The starting design is an antibody Fv whose heavy chain sits against a loop and helix of a PPC domain-containing protein from Lactobacillales, while its light chain lies across the target's strands.

Target sequence: MFYEKVGNDYLLRVEKNEEVLNSIQRLCQKEHIFSATFQGIGACDDVIISTYIPEKNDFVNHEKTGMLEMVSLMGNVRLKDNQFDQHAHASFSFLEDGKVNVLAGHLAKARISYTAEIRLTPINEKVTLTFDEKTGIDVWNLKQHL

Starting design: VH: QVQLQESGPGLVKPSETLSLTCTVSGFSVSGQELHWVRQAPGKGLEWLGVIESSGDTYYNTPFTSRLTISVDTSKNQFSLKLSSVTAADTAVYYCARAGLGDLDHWGQGTLVTVSS VL: EIVLTQSPDFQSVTPKEKVTITCRASQSVRSFLHWYQQKPDQSPKLLIKHANVLASGIPSRFSGSGSGTDFTLTINSLEAEDAATYYCQQYNFSPWTFGQGTKLEIK

The two are predicted to dock like this:
């Protein structure tokens, strides 16, 4: 993976056979980034997307292989129990039976087939999580309410 | 069609270096996630380390000072060297390839005995 | 290091019964957990990947569930050939770690 700091941002070029979320994690470890937002595009050949199933209170993983365009990648880096954590959503397009199809959801893994180009913007404070009882998930621990 | 096969000496003397080679076919070692795992007789699986597609290596904590994993792309092989071995290093050693962190292809394993 | 603790260590089981094996992680590994089956004198075989995705060629009587710290492998109608040792493995954080194993034997 190649990267460069430009202003307050980092530009990443993830190479063939590298995994996107691992690459972001390695950058954050190297540069001591505890919180950030990121977004990007790329091409993948093996991806895992998770979808929430309310009836099970659990996630179902979907693996897709082949020629995949990572049309969107969006996510954030934060601390969960004082440890590195990231949460990303992505969408992928692919051809199947002559039709353009889309697979989207929580991104678990994406292996790059050509390149990915990602912009990561550090947040200058440590963002932590708090458990939200209404939704049953961990959310950003923010202090002010409108 | 994807195959991995471990090779090396079955007997190593204490304090010497254990050296194993994994020869692969059906794929190129370059740009792959390649692992070594061992299993002492009658015991569970122990992850030793990985060489990632980037060429970066990560080793299990007890082995960080003794373990080296490397790739030889010209021979389509990857290798393990474990220095300063003791009887506790007697095990079956497996090489494996990962998909996305899932070890989906394993070698047959080779027993290495550390004994005088 | 993430410690994976399996339960039970050993279970004697009857064919056709439902079997449940658990794996608990010392901290969250999200969905980055695999299950392997190992028969005597054989290499491990990938059974379930990414917590709940059945590996290629694995019978549908096997299933996986869980996320975070608590994971379950289920065999819904045990067959004699399922006598083996089962390992969970996490890949969320280096070093990658295995559980201690769960041995199933046929009564």
């Amino acid at each position: 993976m190649f990267y460069e700091k430009v202003g307050n941002d980092y530009l990443l070029r993830v190479e063939k056979n590298e995994e996107v979320l691992n690459s972001i994690q390695r950058l954050c470890q190297k540069e001591h980034i505890f919180s950030a937002t990121f977004q990007g595009i790329g091409a993948c050949d093996d991806v895992i997307i998770s979808t929430y199933i309310p009836e099970k209170n659990d996630f179902v993983n979907h693996e897709k292989t082949g020629m995949l365009e990572m049309v969107s990648l969006m996510g954030n880096v934060r601390l969960k129990d004082n440890q590195f954590d990231q949460h990303a959503h992505a969408s992928f397009s692919f051809l199947e039976d002559g039709k353009v199809n889309v697979l989207a959801g929580h991104l678990a893994k994406a292996r790059i087939s050509y390149t990915a180009e990602i912009r990561l913007t550090p947040i200058n404070e440590k963002v932590t999580l708090t458990f939200d009882e209404k939704t049953g998930i961990d959310v950003w621990n923010l202090k002010q309410h409108l | 069609q994807v195959q991995l096969q471990e090779s090396g000496p079955g007997l190593v003397k204490p304090s010497e270096t254990l050296s194993l080679t994994c020869t692969v076919s059906g794929f190129s070692v370059s740009g792959q996630e390649l692992h070594w795992v061992r299993q002492a007789p009658g015991k569970g699986l122990e992850w030793l380390g990985v060489i990632e597609s980037s060429g970066d290596t990560y080793y299990n904590t007890p082995f960080t000072s003794r373990l080296t994993i490397s790739v030889d792309t010209s021979k389509n092989q990857f290798s393990l060297k474990l220095s300063s071995v003791t009887a506790a290093d007697t095990a079956v050693y497996y090489c494996a390839r990962a998909g996305l962190g899932d070890l989906d292809h394993w070698g047959q394993g080779t027993l290495v005995t550390v004994s005088s | 290091e993430i410690v994976l603790t399996q339960s039970p260590d050993f279970q004697s089981v009857t064919p056709k019964e439902k079997v449940t094996i658990t794996c608990r992680a010392s901290q969250s590994v999200r969905s980055f957990l695999h299950w392997y089956q190992q028969k005597p004198d054989q290499s491990p075989k990938l059974l379930i990947k990414h917590a709940n995705v059945l590996a290629s060629g694995i019978p549908s009587r096997f299933s996986g569930s869980g996320s975070g710290t608590d994971f379950t492998l289920t065999i819904n109608s045990l067959e004699a050939e399922d006598a083996a040792t089962y390992y969970c493995q996490q890949y969320n954080f280096s070093p990658w770690t295995f559980g201690q194993g769960t041995k199933l034997e046929i009564k």

Heavy-chain CDR-H1 and CDR-H2 meet target N17 and R26, and CDR-H3 reaches the strands around target K109. Numbering is sequential along each chain, with no antibody scheme. All structures and binding effects here are computed, and none has been tested experimentally. Each mutant is made from and compared with the best design so far, the incumbent.

Problem: Heavy-chain E52 in CDR-H2 forms a salt bridge with R26 on the target's helix. Is E52->D a gain-of-affinity swap?

Solution: No, predicted affinity falls, and the starting design stays. The mutant cannot be placed reliably. Aspartate keeps the charge, so its shorter reach is the likely problem.

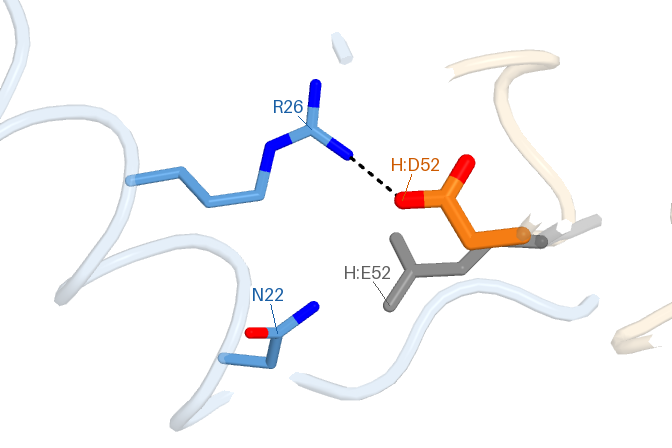
Heavy-chain E52->D near target N22 and R26, with the old side chain gray, the new one orange and target residues blue. Here and below, any dashes link polar atoms that lie close in one sampled model; some don't hold up in repeat predictions, and the text doesn't count them.

Problem: Heavy-chain G31 hydrogen-bonds through its backbone to target N17, heavy-chain E52 pairs with target R26, and light-chain R30 bonds to target Q86's backbone. How would G31->Q, E52->S and R30->T together change the interaction?

Solution: They would weaken it, the model predicts, and are dropped. The pose is uncertain, and no single swap can be blamed.

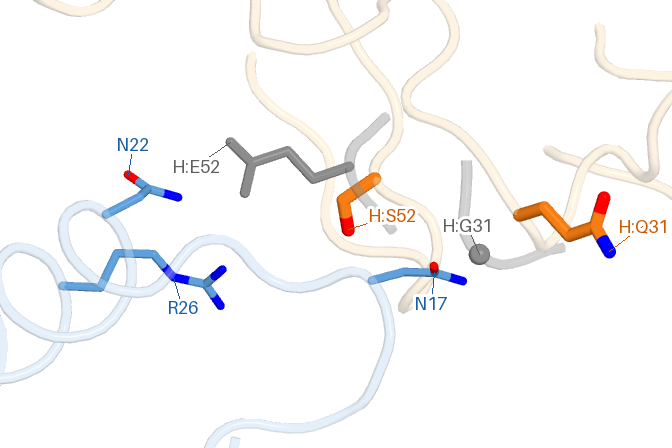
Heavy-chain E52->S and G31->Q, overlaid on the incumbent's pose near target N17, N22 and R26.

Problem: Light-chain N52 in CDR-L2 hydrogen-bonds to the target backbone at F59 and N61, and to N61's side chain. Does N52->Y retain, exceed or fall short of the incumbent's binding?

Solution: It falls far short in predicted binding, so asparagine stays. No dependable pose emerges, but a bulky ring probably cannot replace a small amide fitted against a strand.

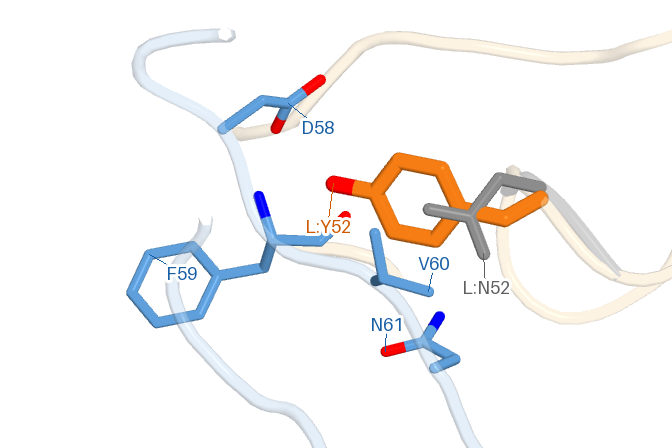
Light-chain N52->Y, overlaid on the incumbent's pose beside target D58 through N61.

Problem: Light-chain Y91 in CDR-L3 rests against target K109. What affinity change is expected for Y91->D?

Solution: A large predicted increase, making this the incumbent. The aspartate forms a salt bridge with target K109, and heavy-chain L100 gains a backbone hydrogen bond to that lysine. Pairing its charge appears to be worth more than covering it with a ring.

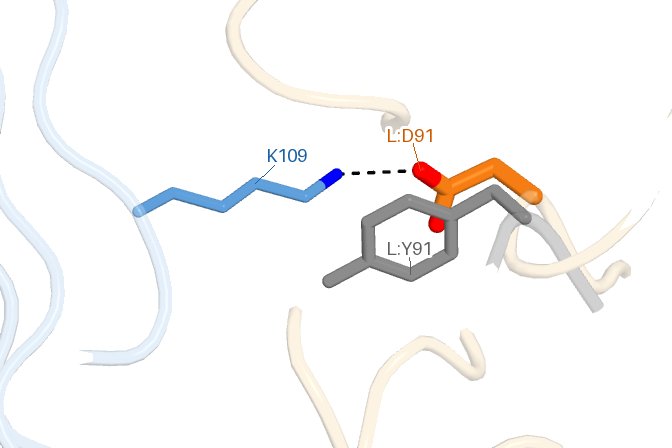
Light-chain Y91->D beside target K109.

Problem: Light-chain S31 in CDR-L1 only grazes target N61. Could you say whether S31->T favors binding?

Solution: Yes, it is predicted to be favorable and is carried forward. Threonine hydrogen-bonds to target N61 and nestles against it. Its extra methyl plausibly adds contact while helping to orient the hydroxyl.

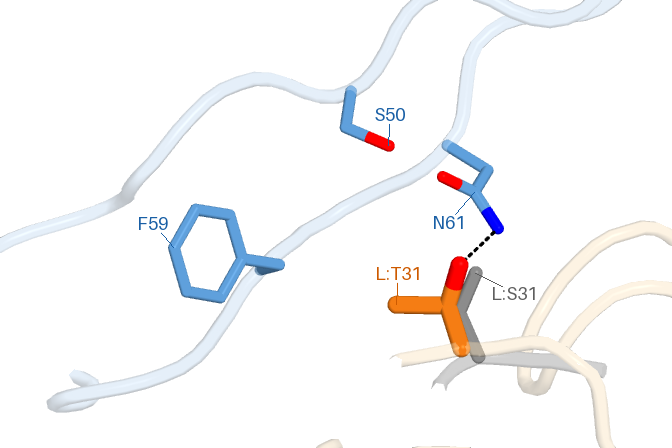
Light-chain S31->T with target S50, F59 and N61.

Problem: Heavy-chain L100 in CDR-H3 now lies against target E19, D46, K109 and R111. Does L100->Q gain affinity?

Solution: No, computed affinity drops sharply, and leucine stays. Glutamine hydrogen-bonds to target D46 but loses E19 and R111, while CDR-H2 loses contacts with the helix. Broad nonpolar packing seems to matter more here than added hydrogen bonds.

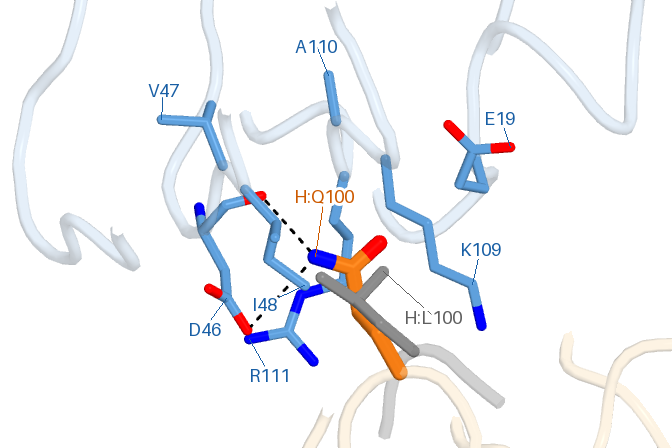
Heavy-chain L100->Q among target E19, D46, K109 and R111.

Problem: Light-chain N52 now touches target V60 and N61 and bonds to the latter's backbone. How would N52->D change the interaction?

Solution: It would greatly weaken the modeled interaction and is set aside. The mutant's placement is unreliable. Aspartate matches asparagine in size but adds a charge and cannot donate a side-chain hydrogen bond, which this strand may require.

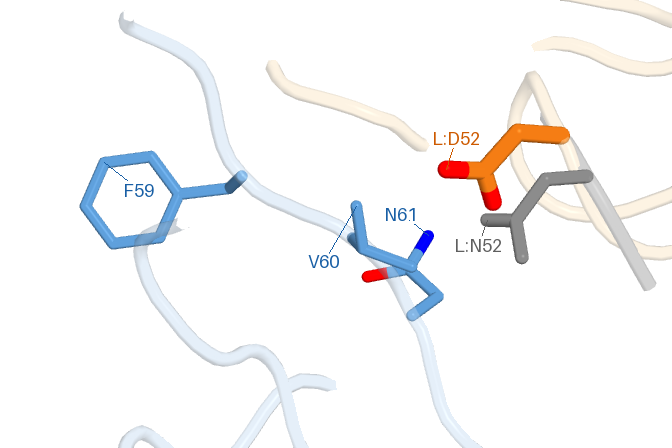
Light-chain N52->D beside target F59, V60 and N61.

Problem: Light-chain H50 in CDR-L2 contacts target I48, N61 and K109, with a backbone hydrogen bond to N61. Determine whether H50->Y retains, exceeds or falls short of the incumbent's binding.

Solution: Its predicted binding falls short, so histidine remains. Tyrosine makes the same contacts, which leaves the loss unexplained.

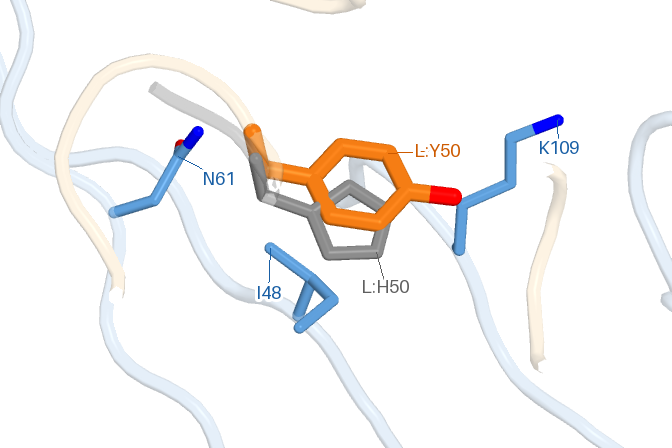
Light-chain H50->Y with target I48, N61 and K109.

Problem: Heavy-chain L100 covers the patch around target K109, while light-chain T31 and N52 hydrogen-bond to target N61. What is the expected affinity change for L100->F, T31->S and N52->D combined?

Solution: A large predicted decrease, and the incumbent stands. No trustworthy pose results. Both light-chain replacements fare worse in the earlier single comparisons and could account for the loss, so phenylalanine's own effect is unknown.

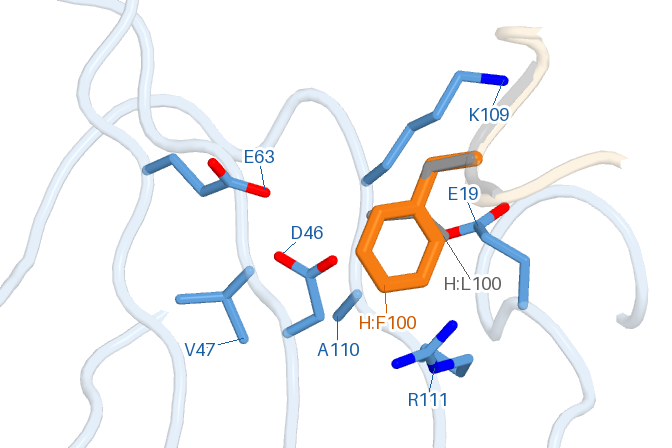
Heavy-chain L100->F, overlaid on the incumbent's pose near target E19, D46, K109 and R111.

Problem: Light-chain N52 combines its bond to the target backbone with packing against target V60 and N61. Would you call N52->I favorable?

Solution: No, it is predicted to be strongly unfavorable and is discarded. The pose is unresolved. With tyrosine, aspartate and isoleucine all losing, the site appears to need a compact, neutral amide.

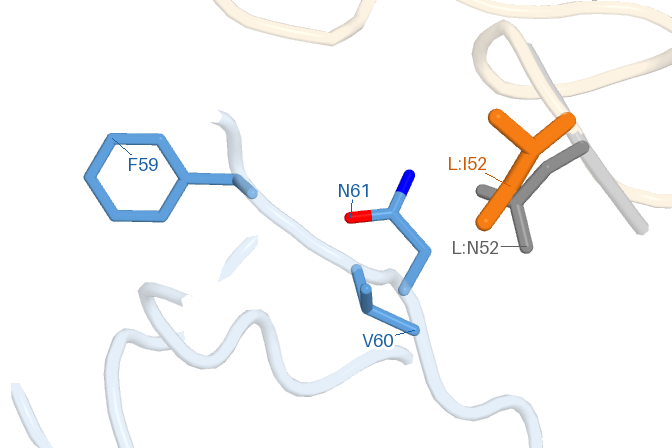
Light-chain N52->I beside target F59, V60 and N61.

Problem: Heavy-chain E52 now hydrogen-bonds to target N22 as well as pairing with R26. Is E52->Q a gain-of-affinity swap?

Solution: No, predicted affinity is about the same, and the incumbent stays. Glutamine only brushes target N22, and heavy-chain Y58 leaves target R26, but heavy-chain D56 takes up the salt bridge, perhaps compensating. Given aspartate's earlier loss, length may count for more than charge here.

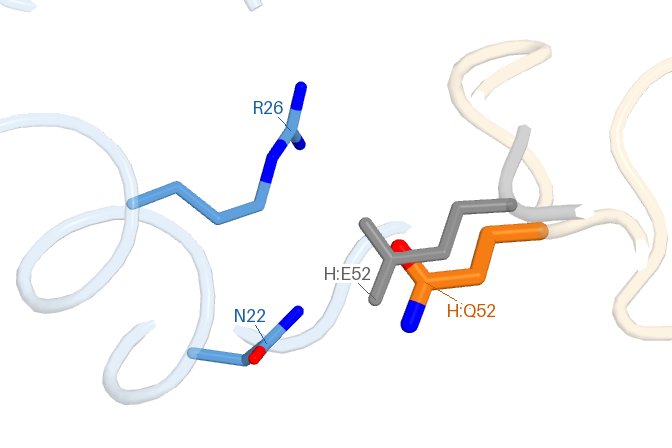
Heavy-chain E52->Q near target N22 and R26.

Problem: Heavy-chain E52 engages target N22 and R26, while heavy-chain S54 and G101 skim target E18 and K109, respectively. How would E52->R, S54->K and G101->N change the interaction?

Solution: They are predicted to weaken it severely, and none is kept. The model finds no convincing placement. Added positive charge near target R26 may be repelled, though the swaps' effects cannot be separated.

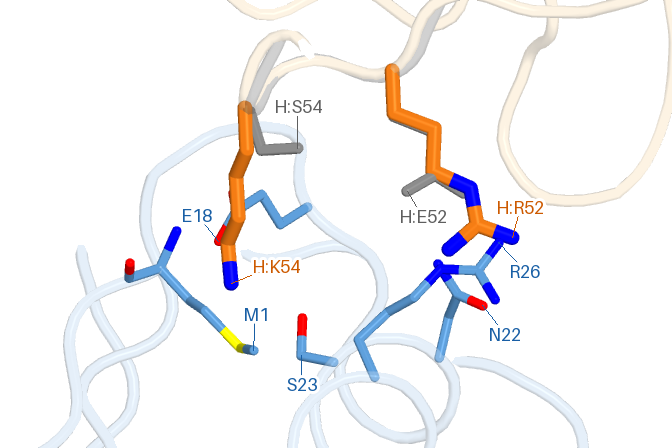
Heavy-chain E52->R and S54->K, overlaid on the incumbent's pose near target E18, N22 and R26.

Problem: Light-chain V53 in CDR-L2 leans on target N61. Does V53->L retain, exceed or fall short of the incumbent's binding?

Solution: It exceeds it in the prediction and becomes the incumbent. Leucine keeps that contact and also reaches target I48. The added hydrophobic contact probably helps, although heavy-chain L100's contacts shift too.

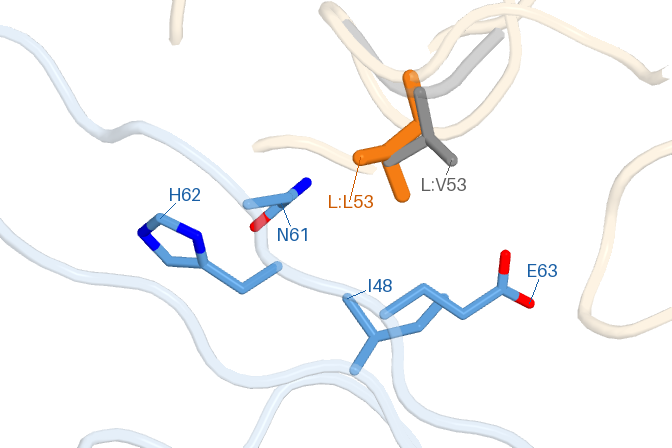
Light-chain V53->L with target I48, N61, H62 and E63.

Problem: Light-chain R30 now scarcely meets target Q86, light-chain F32 rests on target A108 and K109, and light-chain S94 has no lasting contact. What affinity change is expected for R30->K, F32->Y and S94->L?

Solution: A predicted increase, and all three are carried forward. Lysine forms a salt bridge with target D85 and bonds to Q86's backbone. Tyrosine keeps the ring contacts and hydrogen-bonds to target A108's backbone, while leucine just grazes target R26. The new polar contacts plausibly explain the gain, but no swap is tested alone.

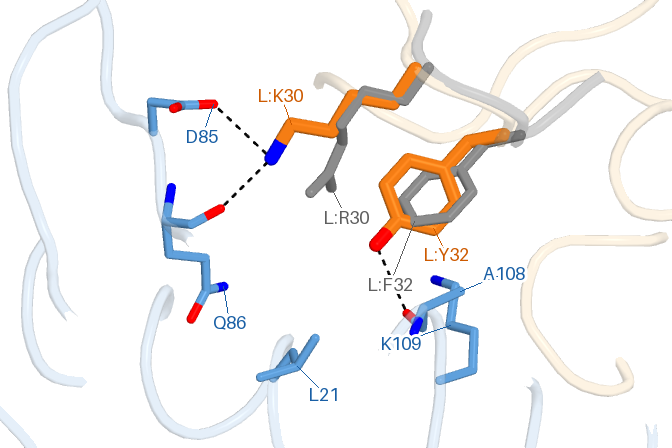
Light-chain F32->Y and R30->K near target D85, Q86, A108 and K109.

Problem: Heavy-chain L100 now spans target E19, D46, I48, K109 and R111. Could you say whether L100->R favors binding?

Solution: No, it is predicted to be highly unfavorable, so leucine stays. Arginine forms a salt bridge with target E19 and hydrogen-bonds to N22, but abandons D46, I48 and R111. Light-chain Y32 and H50 also lose their packing against target K109. The new charge pair apparently cannot repay those losses.

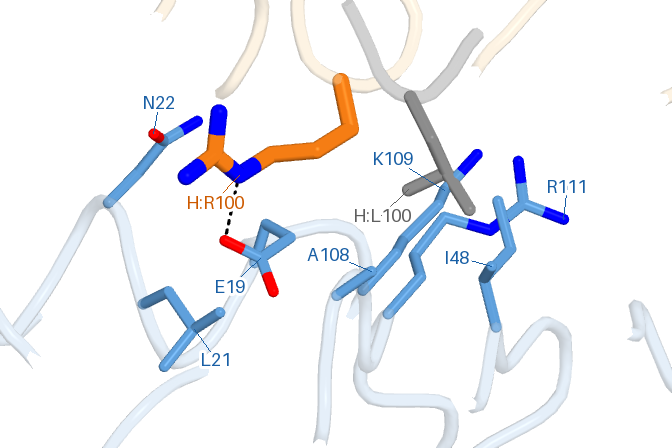
Heavy-chain L100->R among target E19, N22, I48, K109 and R111.

Problem: Heavy-chain L100 covers that same patch, light-chain Y32 holds target A108 and K109, and light-chain F93 touches target Q83. Do L100->T, Y32->E and F93->L together gain affinity?

Solution: No, modeled affinity declines, and the incumbent remains. Threonine and glutamate each keep only target K109, and the new leucine meets target F84. Heavy-chain E52 also comes near the like-charged target E18. Lost packing and repulsion may both contribute, with no one swap clearly responsible.

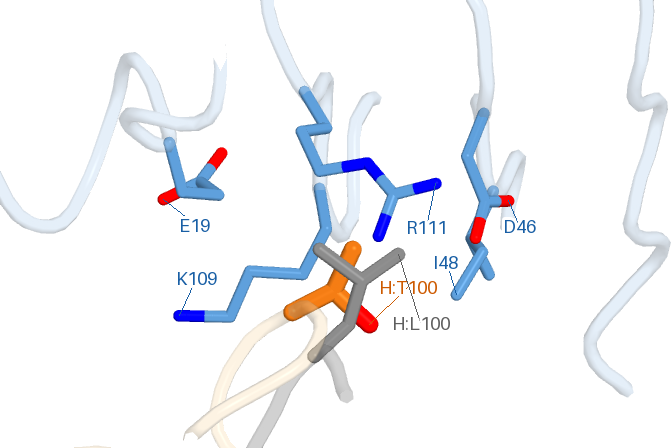
Heavy-chain L100->T among target E19, D46, I48, K109 and R111.

The best design in this series carries light-chain R30->K, S31->T, F32->Y, V53->L, Y91->D and S94->L. Its interface is modeled with confidence, and its predicted binding is far better than the starting design's.

Final design: VH: QVQLQESGPGLVKPSETLSLTCTVSGFSVSGQELHWVRQAPGKGLEWLGVIESSGDTYYNTPFTSRLTISVDTSKNQFSLKLSSVTAADTAVYYCARAGLGDLDHWGQGTLVTVSS VL: EIVLTQSPDFQSVTPKEKVTITCRASQSVKTYLHWYQQKPDQSPKLLIKHANLLASGIPSRFSGSGSGTDFTLTINSLEAEDAATYYCQQDNFLPWTFGQGTKLEIK

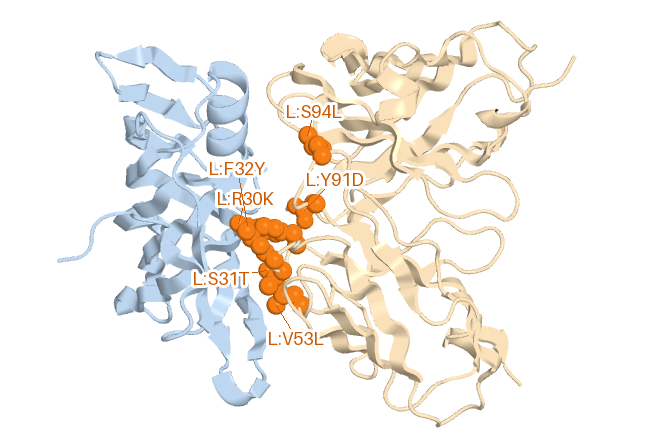
The whole final complex, with the target pale blue, the binder pale orange and side chains that differ from the start as orange spheres.

The predictions favor a binder anchored around target K109 and N61. At K109, they favor an acidic partner, light-chain D91, with heavy-chain L100 providing nonpolar packing alongside. Around target N61 and I48, they favor the neutral amide of light-chain N52, threonine over serine at light-chain 31, histidine over tyrosine at 50 and leucine over valine at 53. Light-chain K30 and Y32 add polar contacts, though they are supported only as a group with L94. Facing the target's helix, heavy-chain 52 accepts glutamate or glutamine.

The changes to avoid, on these predictions, are replacing light-chain N52, shortening heavy-chain E52, trading heavy-chain L100 for a long polar or charged side chain and, more tentatively, adding positive charge near target R26.